Biochemist: The target is the FMN-dependent NADH:quinone oxidoreductase of Shouchella clausii, and the design is a 63-residue minibinder.

The target sequence is: MATVLMINASDRLEQGVSVKMYNQFLNSYKEAHPNDTVEELNLFAEKLPYYGNTAITGQYKKAQGVELTGEEKEIVETIERYQEQFLNADKVVFAFPLWNFTVPAPLITYLSYLAQAGKTFRYTETGPVGLVGSKEVALLNARGGVYSNEEMAALEMAANLVRTTMAFWGITQPVEVIIEGHNAAPDQADAIISEGLENVKKAAVAF

The starting binder sequence is: SFAEYFDGLGDDARFDLAYRLLMIAIREGPEALSPEQAEVVFVLENTDPAFALEVYAHARRKQ

In silico complex, binder last:
């Protein structure tokens, strides 16, 4: 009886490969784990204020017991709702494309909301430690080009961003399914995507 | 402001001060810091993991 948070970080609808990965995981997971609760979060359907000075100041003032402005209170409460949703989930799935070397902007904002000392990580006398290492995490990433070779790996900052972030929070071995190269080899795109979606299904069954 | 003073320090002094303030916050709680010092520590903790990691690395090199 697990709670799974499924996060969709694309607005390309069913035409997007990462959205196909999201839907395949969702459907396969529900079939394989019928007693688990699935909560969906579509980041492009959310209103996600920028994580900036108002949020930082509001969080700092709250920690010090100082009264917040209305604007500070509103964004701090918004951030805390997303933090609570993430922290309460036993399993989390991120589905995202690689756009302009990295993730879509809403996912950056969402991760910024979660990156709170005392929530996902903490500093100790000997260094930082992750606080959420017991969560199971899956990364579903779609990228049209091929980034898995030595020459392109440094330009792959989408899966690497999410993976590095998870590791800092204590999740060091996420499940990763990557579909890549479908735009680089259009005559092979259907086969690439079909094979990748079968891997997503297998990951969802085992998750 | 304390933030401007902090940012204007040379690297070694800035790392040393950051480490000291962070240890105060960890050991004694953030209320042991002045409000301006607590803001600097909060920003370090919540926005700048690379700088925080260098603060620890710097402290280890000095031991």
């Amino acid at each position: 009886m697990a709670t799974v948070l499924m996060i969709n970080a694309s607005d390309r609808l069913e035409q997007g490969v990462s959205v196909k990965m999201y839907n395949q995981f969702l459907n396969s997971y529900k079939e394989a784990h019928p007693n688990d609760t699935v909560e969906e979060l579509n980041l492009f359907a959310e209103k996600l204020p920028y994580y900036g000075n108002t949020a930082i100041t509001g969080q700092y003032k709250k920690a010090q017991g100082v009264e917040l402005t209305g604007e500070e209170k509103e964004i701090v409460e918004t951030i805390e709702r997303y933090q609570e949703q993430f922290l309460n989930a036993d399993k989390v799935v991120f589905a995202f494309p690689l756009w302009n070397f990295t993730v879509p902007a809403p996912l950056i904002t969402y991760l910024s909301y979660l990156a709170q000392a005392g929530k996902t990580f903490r500093y100790t006398e000997t260094g930082p430690v992750g606080l959420v290492g017991s969560k199971e995490v899956a990364l579903l990433n779609a990228r049209g080009g091929v980034y898995s070779n030595e020459e392109m790996a440094a330009l792959e900052m989408a899966a690497n961003l999410v993976r590095t972030t998870m590791a800092f929070w204590g999740i060091t071995q996420p499940v990763e399914v990557i579909i890549e190269g479908h735009n680089a080899a259009p005559d092979q795109a259907d086969a690439i995507i079909s094979e990748g979606l079968e891997n997503v299904k297998k990951a969802a069954v085992a998750f | 402001s304390f933030a401007e003073y902090f940012d204007g320090l040379g690297d070694d002094a800035r790392f040393d001060l950051a480490y000291r303030l962070l240890m105060i916050a960890i050991r004694e709680g953030p209320e042991a810091l002045s409000p301006e010092q607590a803001e600097v520590v909060f920003v370090l903790e919540n926005t700048d993991p690379a700088f925080a990691l260098e603060v620890y690395a710097h402290a280890r090199r000095k031991q």

Where does the binder sit?

Structural biologist: The site includes a helical stretch of the target bearing I56, T57, Q59 and Y60, a loop around A117, a strand-and-loop segment from Y123 to P128, and F168 on another helix. The binder faces it with helices 2, 3 and 4. The structures are computed rather than measured, as is every effect on binding, which is judged from the modelled interface. Each trial makes a substitution in the best design so far, called the template, and is compared with it.

Biochemist: What does E45I do, in binder helix 3?

Structural biologist: It ranks worse, so the starting design remains the template. Both glutamate and isoleucine lie against the target's Y123, and I45 adds a hydrogen bond to it through its own backbone. The binder's L22, P30 and L33 also gain contacts. These apparent gains don't explain the decline.

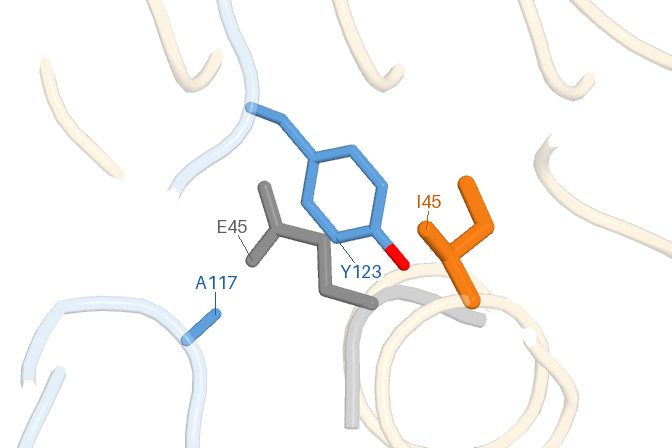
E45I beside target A117 and Y123, with the old side chain in gray, the new one in orange and target residues in blue. These views use one predicted model apiece and draw its polar contacts as dashes; some don't hold up in repeat predictions, and the text doesn't count them.

Biochemist: And A52I, in helix 4?

Structural biologist: That is predicted to improve binding greatly, and it becomes the template. Alanine already touches the target's Y123, but isoleucine offers the ring much more nonpolar surface, so it probably fills the space better. The gain comes even though binder F42 loses contact with target I56.

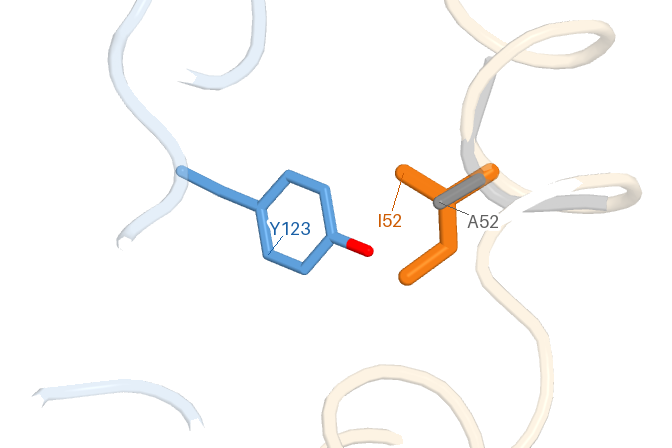
A52I next to the target's Y123.

Biochemist: How does Y56F fare, further along that helix?

Structural biologist: It is a poorer predicted binder, and the tyrosine stays. Binder Y56 rests against the target's Y123, T126, G127 and P128 and hydrogen-bonds to the backbone of T124. Phenylalanine still covers T126 through P128, but loses the hydrogen bond and the Y123 contact. That suggests the hydroxyl both links to the backbone and helps position the ring.

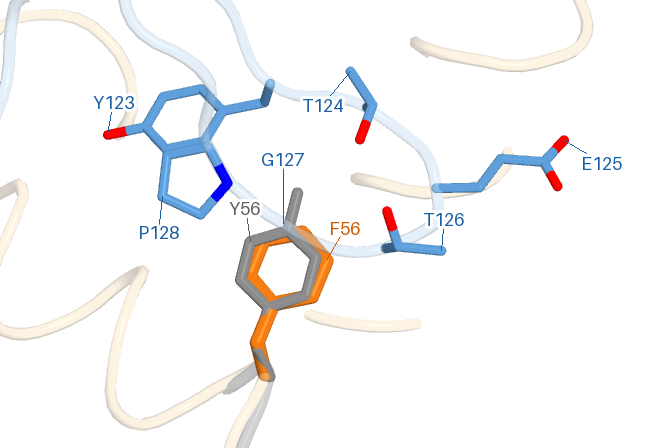
Y56F with the target segment from Y123 to P128.

Biochemist: What about A38F, in helix 3?

Structural biologist: The ranking is about the same, so the template keeps alanine. A38 only grazes the target's Y60, whereas phenylalanine reaches Y60, A63 and Q64. Other contacts appear nearby, while the backbone of binder P35 loses its hydrogen bond to Y60. Covering more of this target helix brings no evident net benefit here.

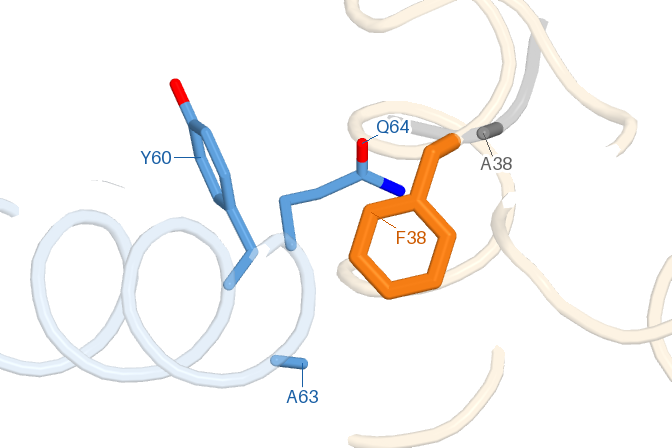
A38F alongside target Y60, A63 and Q64.

Biochemist: What happens with Y56A?

Structural biologist: It ranks far worse and is dropped. The binder can no longer be placed reliably on the target, so there are no new contacts to interpret. A methyl group presumably can't replace either the ring's broad contact or the hydroxyl's bond to target T124.

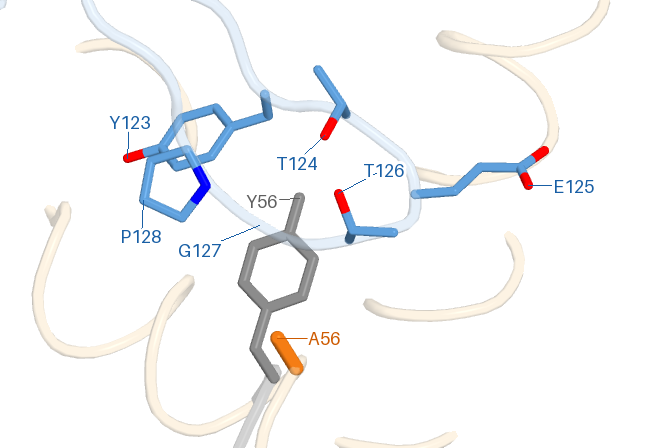
Y56A shown with target residues Y123 through P128.

Biochemist: Back in helix 3, how does E39Y do?

Structural biologist: It is computed to be slightly favorable, and joins I52 in the template. The old and new side chains both lie against the target's Y60. An aromatic ring may be a somewhat better neighbor for that tyrosine than a charged carboxylate, though the contact partner is unchanged.

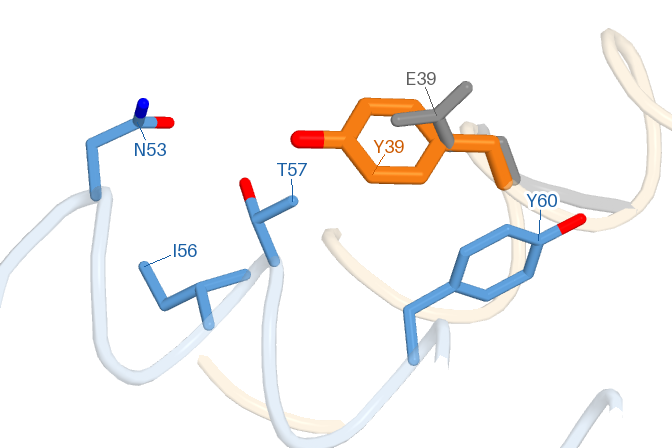
E39Y near target N53, I56, T57 and Y60.

Biochemist: And V43L, one turn along?

Structural biologist: Predicted binding is essentially unchanged, and valine stays. V43 hardly reaches the target's I56, while the longer leucine settles against it. The nonpolar pairing is chemically reasonable, but seems to add little.

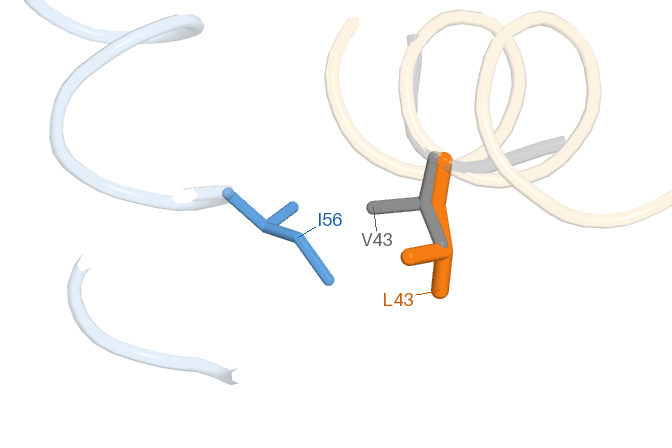
V43L beside the target's I56.

Biochemist: What does Y39L do?

Structural biologist: It is predicted to impair binding, so Y39 is retained. Leucine still meets the target's Y60, and binder A38 and L53 gain contacts with target Y60 and F168, respectively. My inference is that a flat ring suits Y60 better than a branched aliphatic group does, so hydrophobicity alone isn't enough.

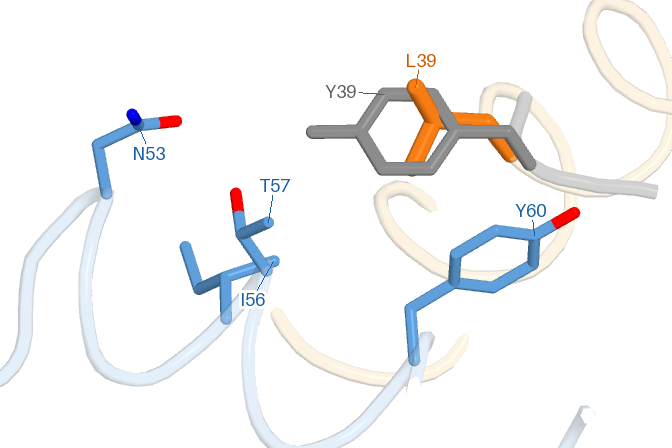
Y39L with target N53, I56, T57 and Y60.

Biochemist: How about P49L, in helix 4?

Structural biologist: This substitution is computed to be unfavorable and isn't kept. Either residue contacts the target's F168, and the backbone of binder E45 gains a hydrogen bond to target Y123, so the contacts offer no clear cause. Proline's restricted backbone may help shape this part of the helix.

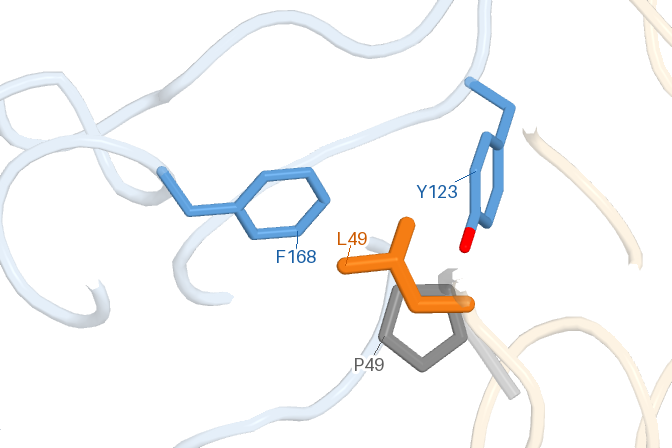
P49L near target Y123 and F168.

Biochemist: What is the outcome for Y56Q?

Structural biologist: It is a far poorer predicted binder, and the template stands. Glutamine preserves the hydrogen bond to the backbone of target T124, but gives up the ring's contacts with Y123, T126, G127 and P128. Together with Y56F, this suggests that the hydrogen bond is of little use without the aromatic surface around it.

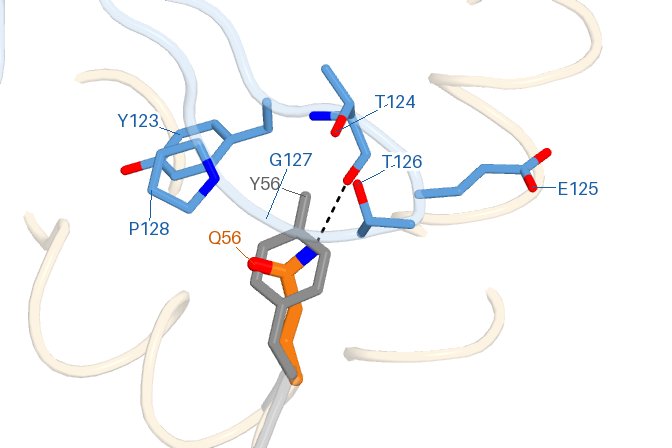
Y56Q facing the target's Y123 to P128 segment.

Biochemist: Over in helix 2, what does M23T do?

Structural biologist: It ranks worse, so methionine stays. M23 lies along the target's E125, while threonine makes no lasting contact with the target. The short, branched side chain probably can't span the gap, and a new contact between binder I26 and E125 evidently doesn't compensate.

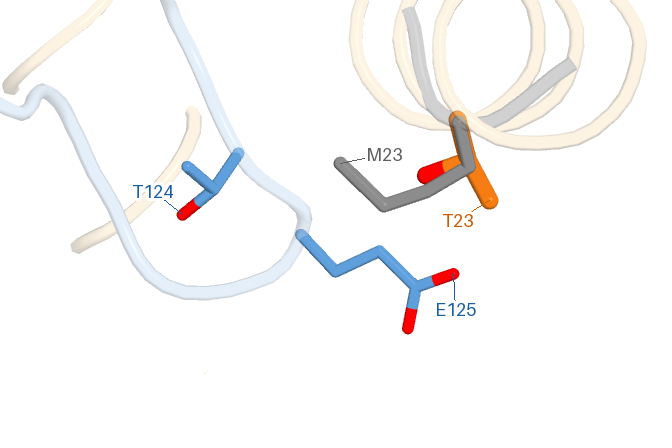
M23T beside target T124 and E125.

Biochemist: And F42H, in helix 3?

Structural biologist: It is computed to be roughly neutral and isn't carried forward. Histidine keeps phenylalanine's contacts with the target's Q59 and Y60 and adds a hydrogen bond to the backbone of I56. Either ring seems to serve, perhaps because the new bond only repays the cost of taking a polar group out of water.

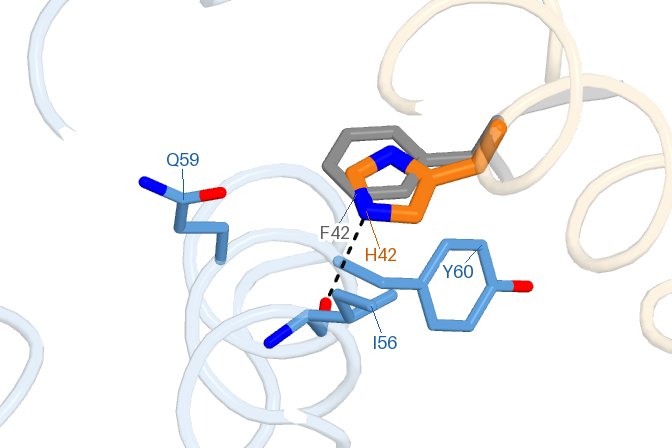
F42H with target I56, Q59 and Y60.

Biochemist: What comes of L22A, in helix 2?

Structural biologist: It is predicted to impair binding severely, and leucine is kept. L22 only brushes the target's Y123, yet with alanine there is no dependable bound arrangement. So faint a contact doesn't explain the loss. Leucine may instead support the binder's own helices or brace its neighbors at the interface.

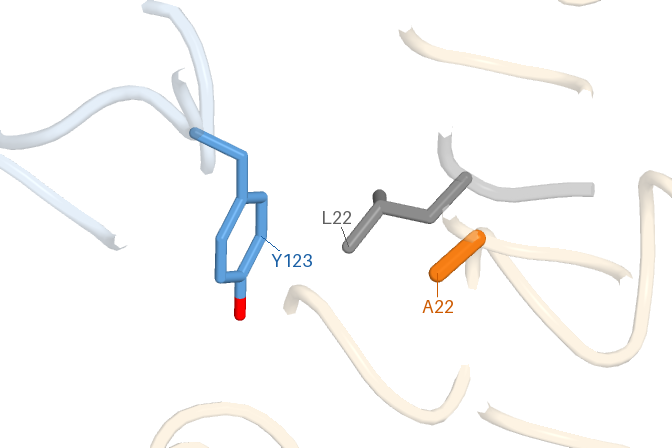
L22A near the target's Y123.

Biochemist: How does E45F turn out?

Structural biologist: It ranks far worse and is set aside. Glutamate rests against the target's Y123, but phenylalanine scarcely meets it. Although contacts appear elsewhere, binder R27 loses its packing against target E125, binder F42 leaves Q59, and binder N46 loses its hydrogen bond to A117. The bulky ring may shift how the binder sits, and neither hydrophobic replacement matches glutamate here.

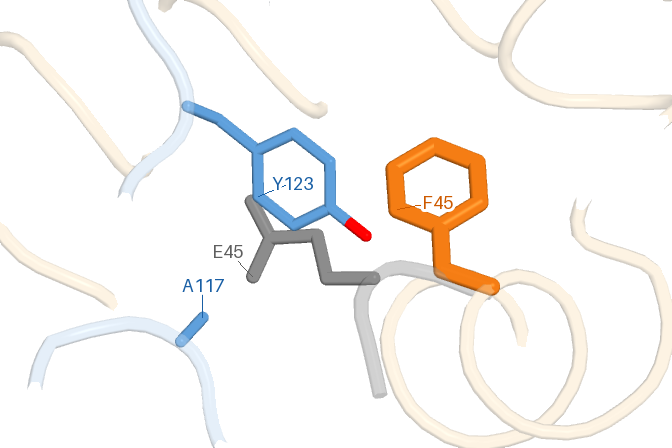
E45F alongside target A117 and Y123.

Biochemist: What about I52M?

Structural biologist: That gives a slightly better predicted binder, so the template now carries M52 with Y39. Methionine keeps the contact with the target's Y123, while binder L22 gains contact with that ring and binder I26 loses it. A flexible, unbranched side chain may fit around Y123 a little more comfortably, while still supplying the bulk that alanine lacks.

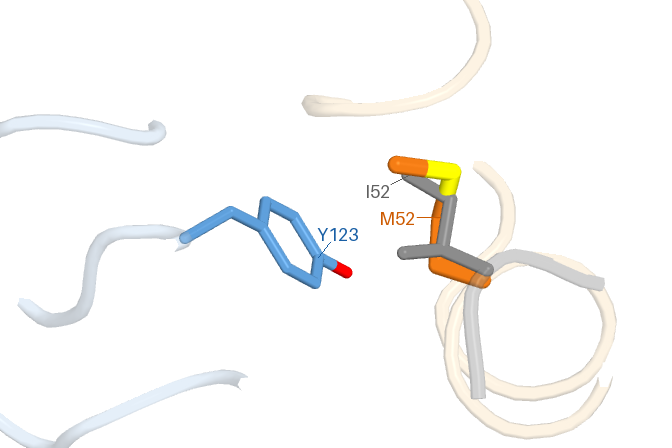
I52M next to the target's Y123.

Biochemist: And N46F, in helix 3?

Structural biologist: It is computed to be strongly unfavorable, so asparagine stays. N46 hydrogen-bonds to the backbone of the target's A117. Phenylalanine touches Q59, Q116 and A117 but can't make that bond, and binder P35 also loses its backbone bond to target Y60. Covering a polar backbone group without giving it a partner may cost more than the extra contact returns.

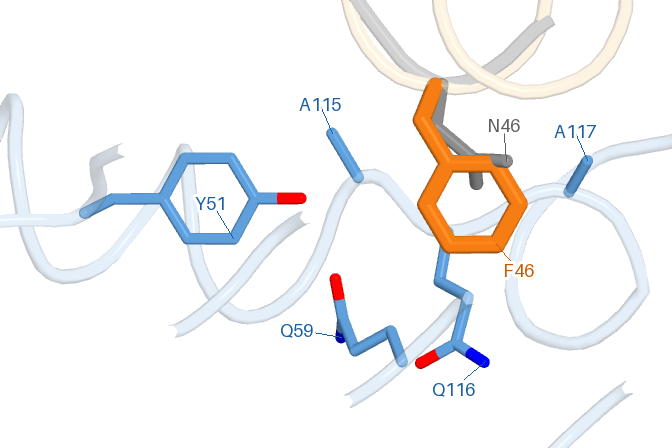
N46F among target Y51, Q59, A115, Q116 and A117.

Biochemist: What does Y39F do?

Structural biologist: It ranks about level with the template, which keeps tyrosine. In this template, Y39 lies against the target's Y60 and also hydrogen-bonds to T57. Phenylalanine retains only the Y60 contact. Given the decline with leucine, the ring appears to matter more than the hydroxyl at this position.

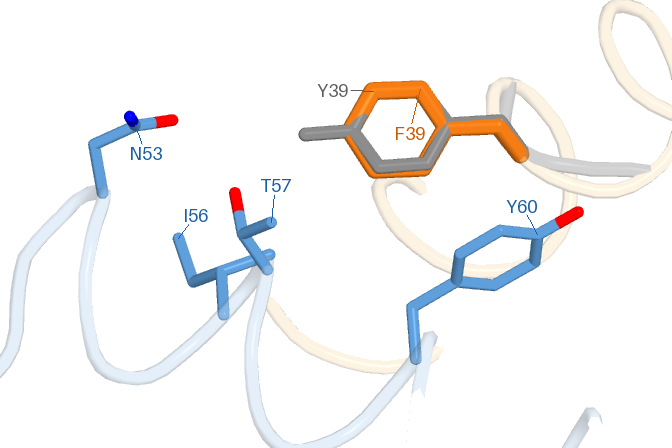
Y39F near target N53, I56, T57 and Y60.

Biochemist: How does Y56M compare?

Structural biologist: It is predicted to impair binding sharply and isn't adopted. Methionine reaches the target's T126 and G127, but loses Y123, P128 and the hydrogen bond to T124. A flexible nonpolar chain apparently can't reproduce the broad, flat face that tyrosine lays over this segment.

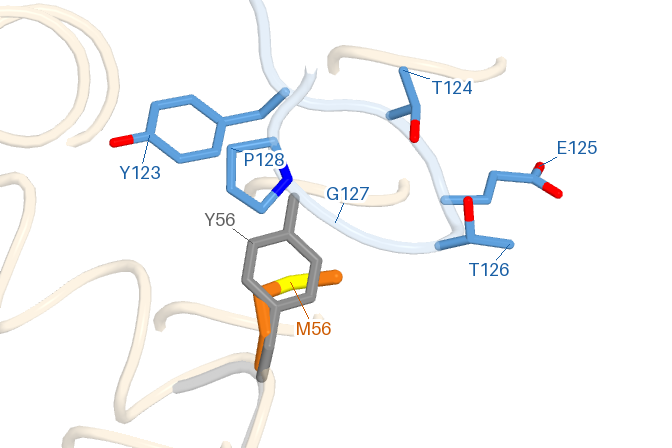
Y56M with target residues Y123 through P128.

Biochemist: And Y56L?

Structural biologist: It ranks far worse, leaving the template unchanged. Of tyrosine's partners on the target, leucine keeps just G127, and binder R27 also stops packing against target E125. Leucine has no side-chain hydrogen-bonding group and is probably too short and too differently shaped to cover this surface.

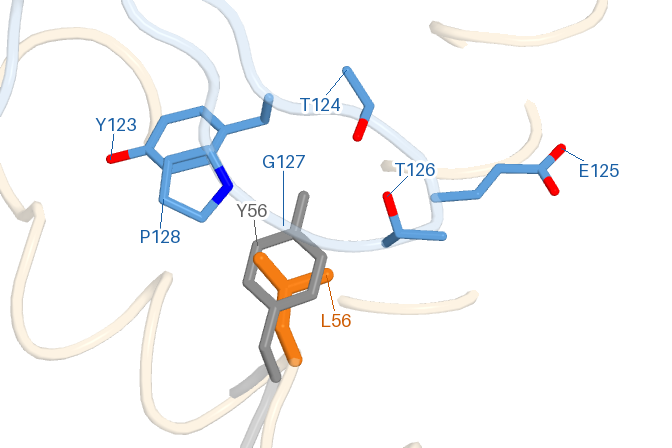
Y56L beside the target segment from Y123 to P128.

Biochemist: Which design is best overall?

Structural biologist: The one carrying E39Y and A52M, the latter reached by way of isoleucine. It ranks far better than the start, and its interface is predicted with confidence. A52I is the large step, with slight gains from E39Y and I52M.

Its sequence is: SFAEYFDGLGDDARFDLAYRLLMIAIREGPEALSPEQAYVVFVLENTDPAFMLEVYAHARRKQ

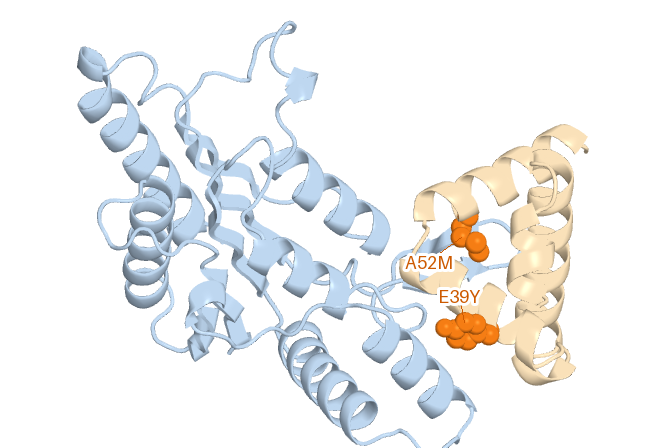
The whole final complex, with the target in pale blue, the binder in pale orange and the E39Y and A52M side chains as orange spheres.

Biochemist: So what does this target want from a binder?

Structural biologist: The predictions favor a close fit around the target's Y123 to P128 segment. Binder position 56 calls for tyrosine, which combines a ring over that surface with a hydrogen bond to the T124 backbone. Position 52 does best with a sizeable nonpolar side chain against Y123, methionine slightly ahead of isoleucine. Against the target's Y60, an aromatic ring is modestly favored at binder position 39, and either phenylalanine or histidine serves at 42.

They also favor keeping the binder's N46 for its bond to the target's A117 backbone, M23 for its reach to target E125, and L22, E45 and P49, whose value the contacts explain less well. Binder R27 forms a salt bridge with E125, though no trial tests it directly.

The changes to avoid, on these predictions, are removing the ring at binder position 56, shortening 22 or 23, putting leucine at 39 or 49, and placing bulky hydrophobic groups at 45 or 46. Larger side chains at 38 and 43 add contact without a computed benefit, so a side chain's fit appears to matter more than how much of the target it touches.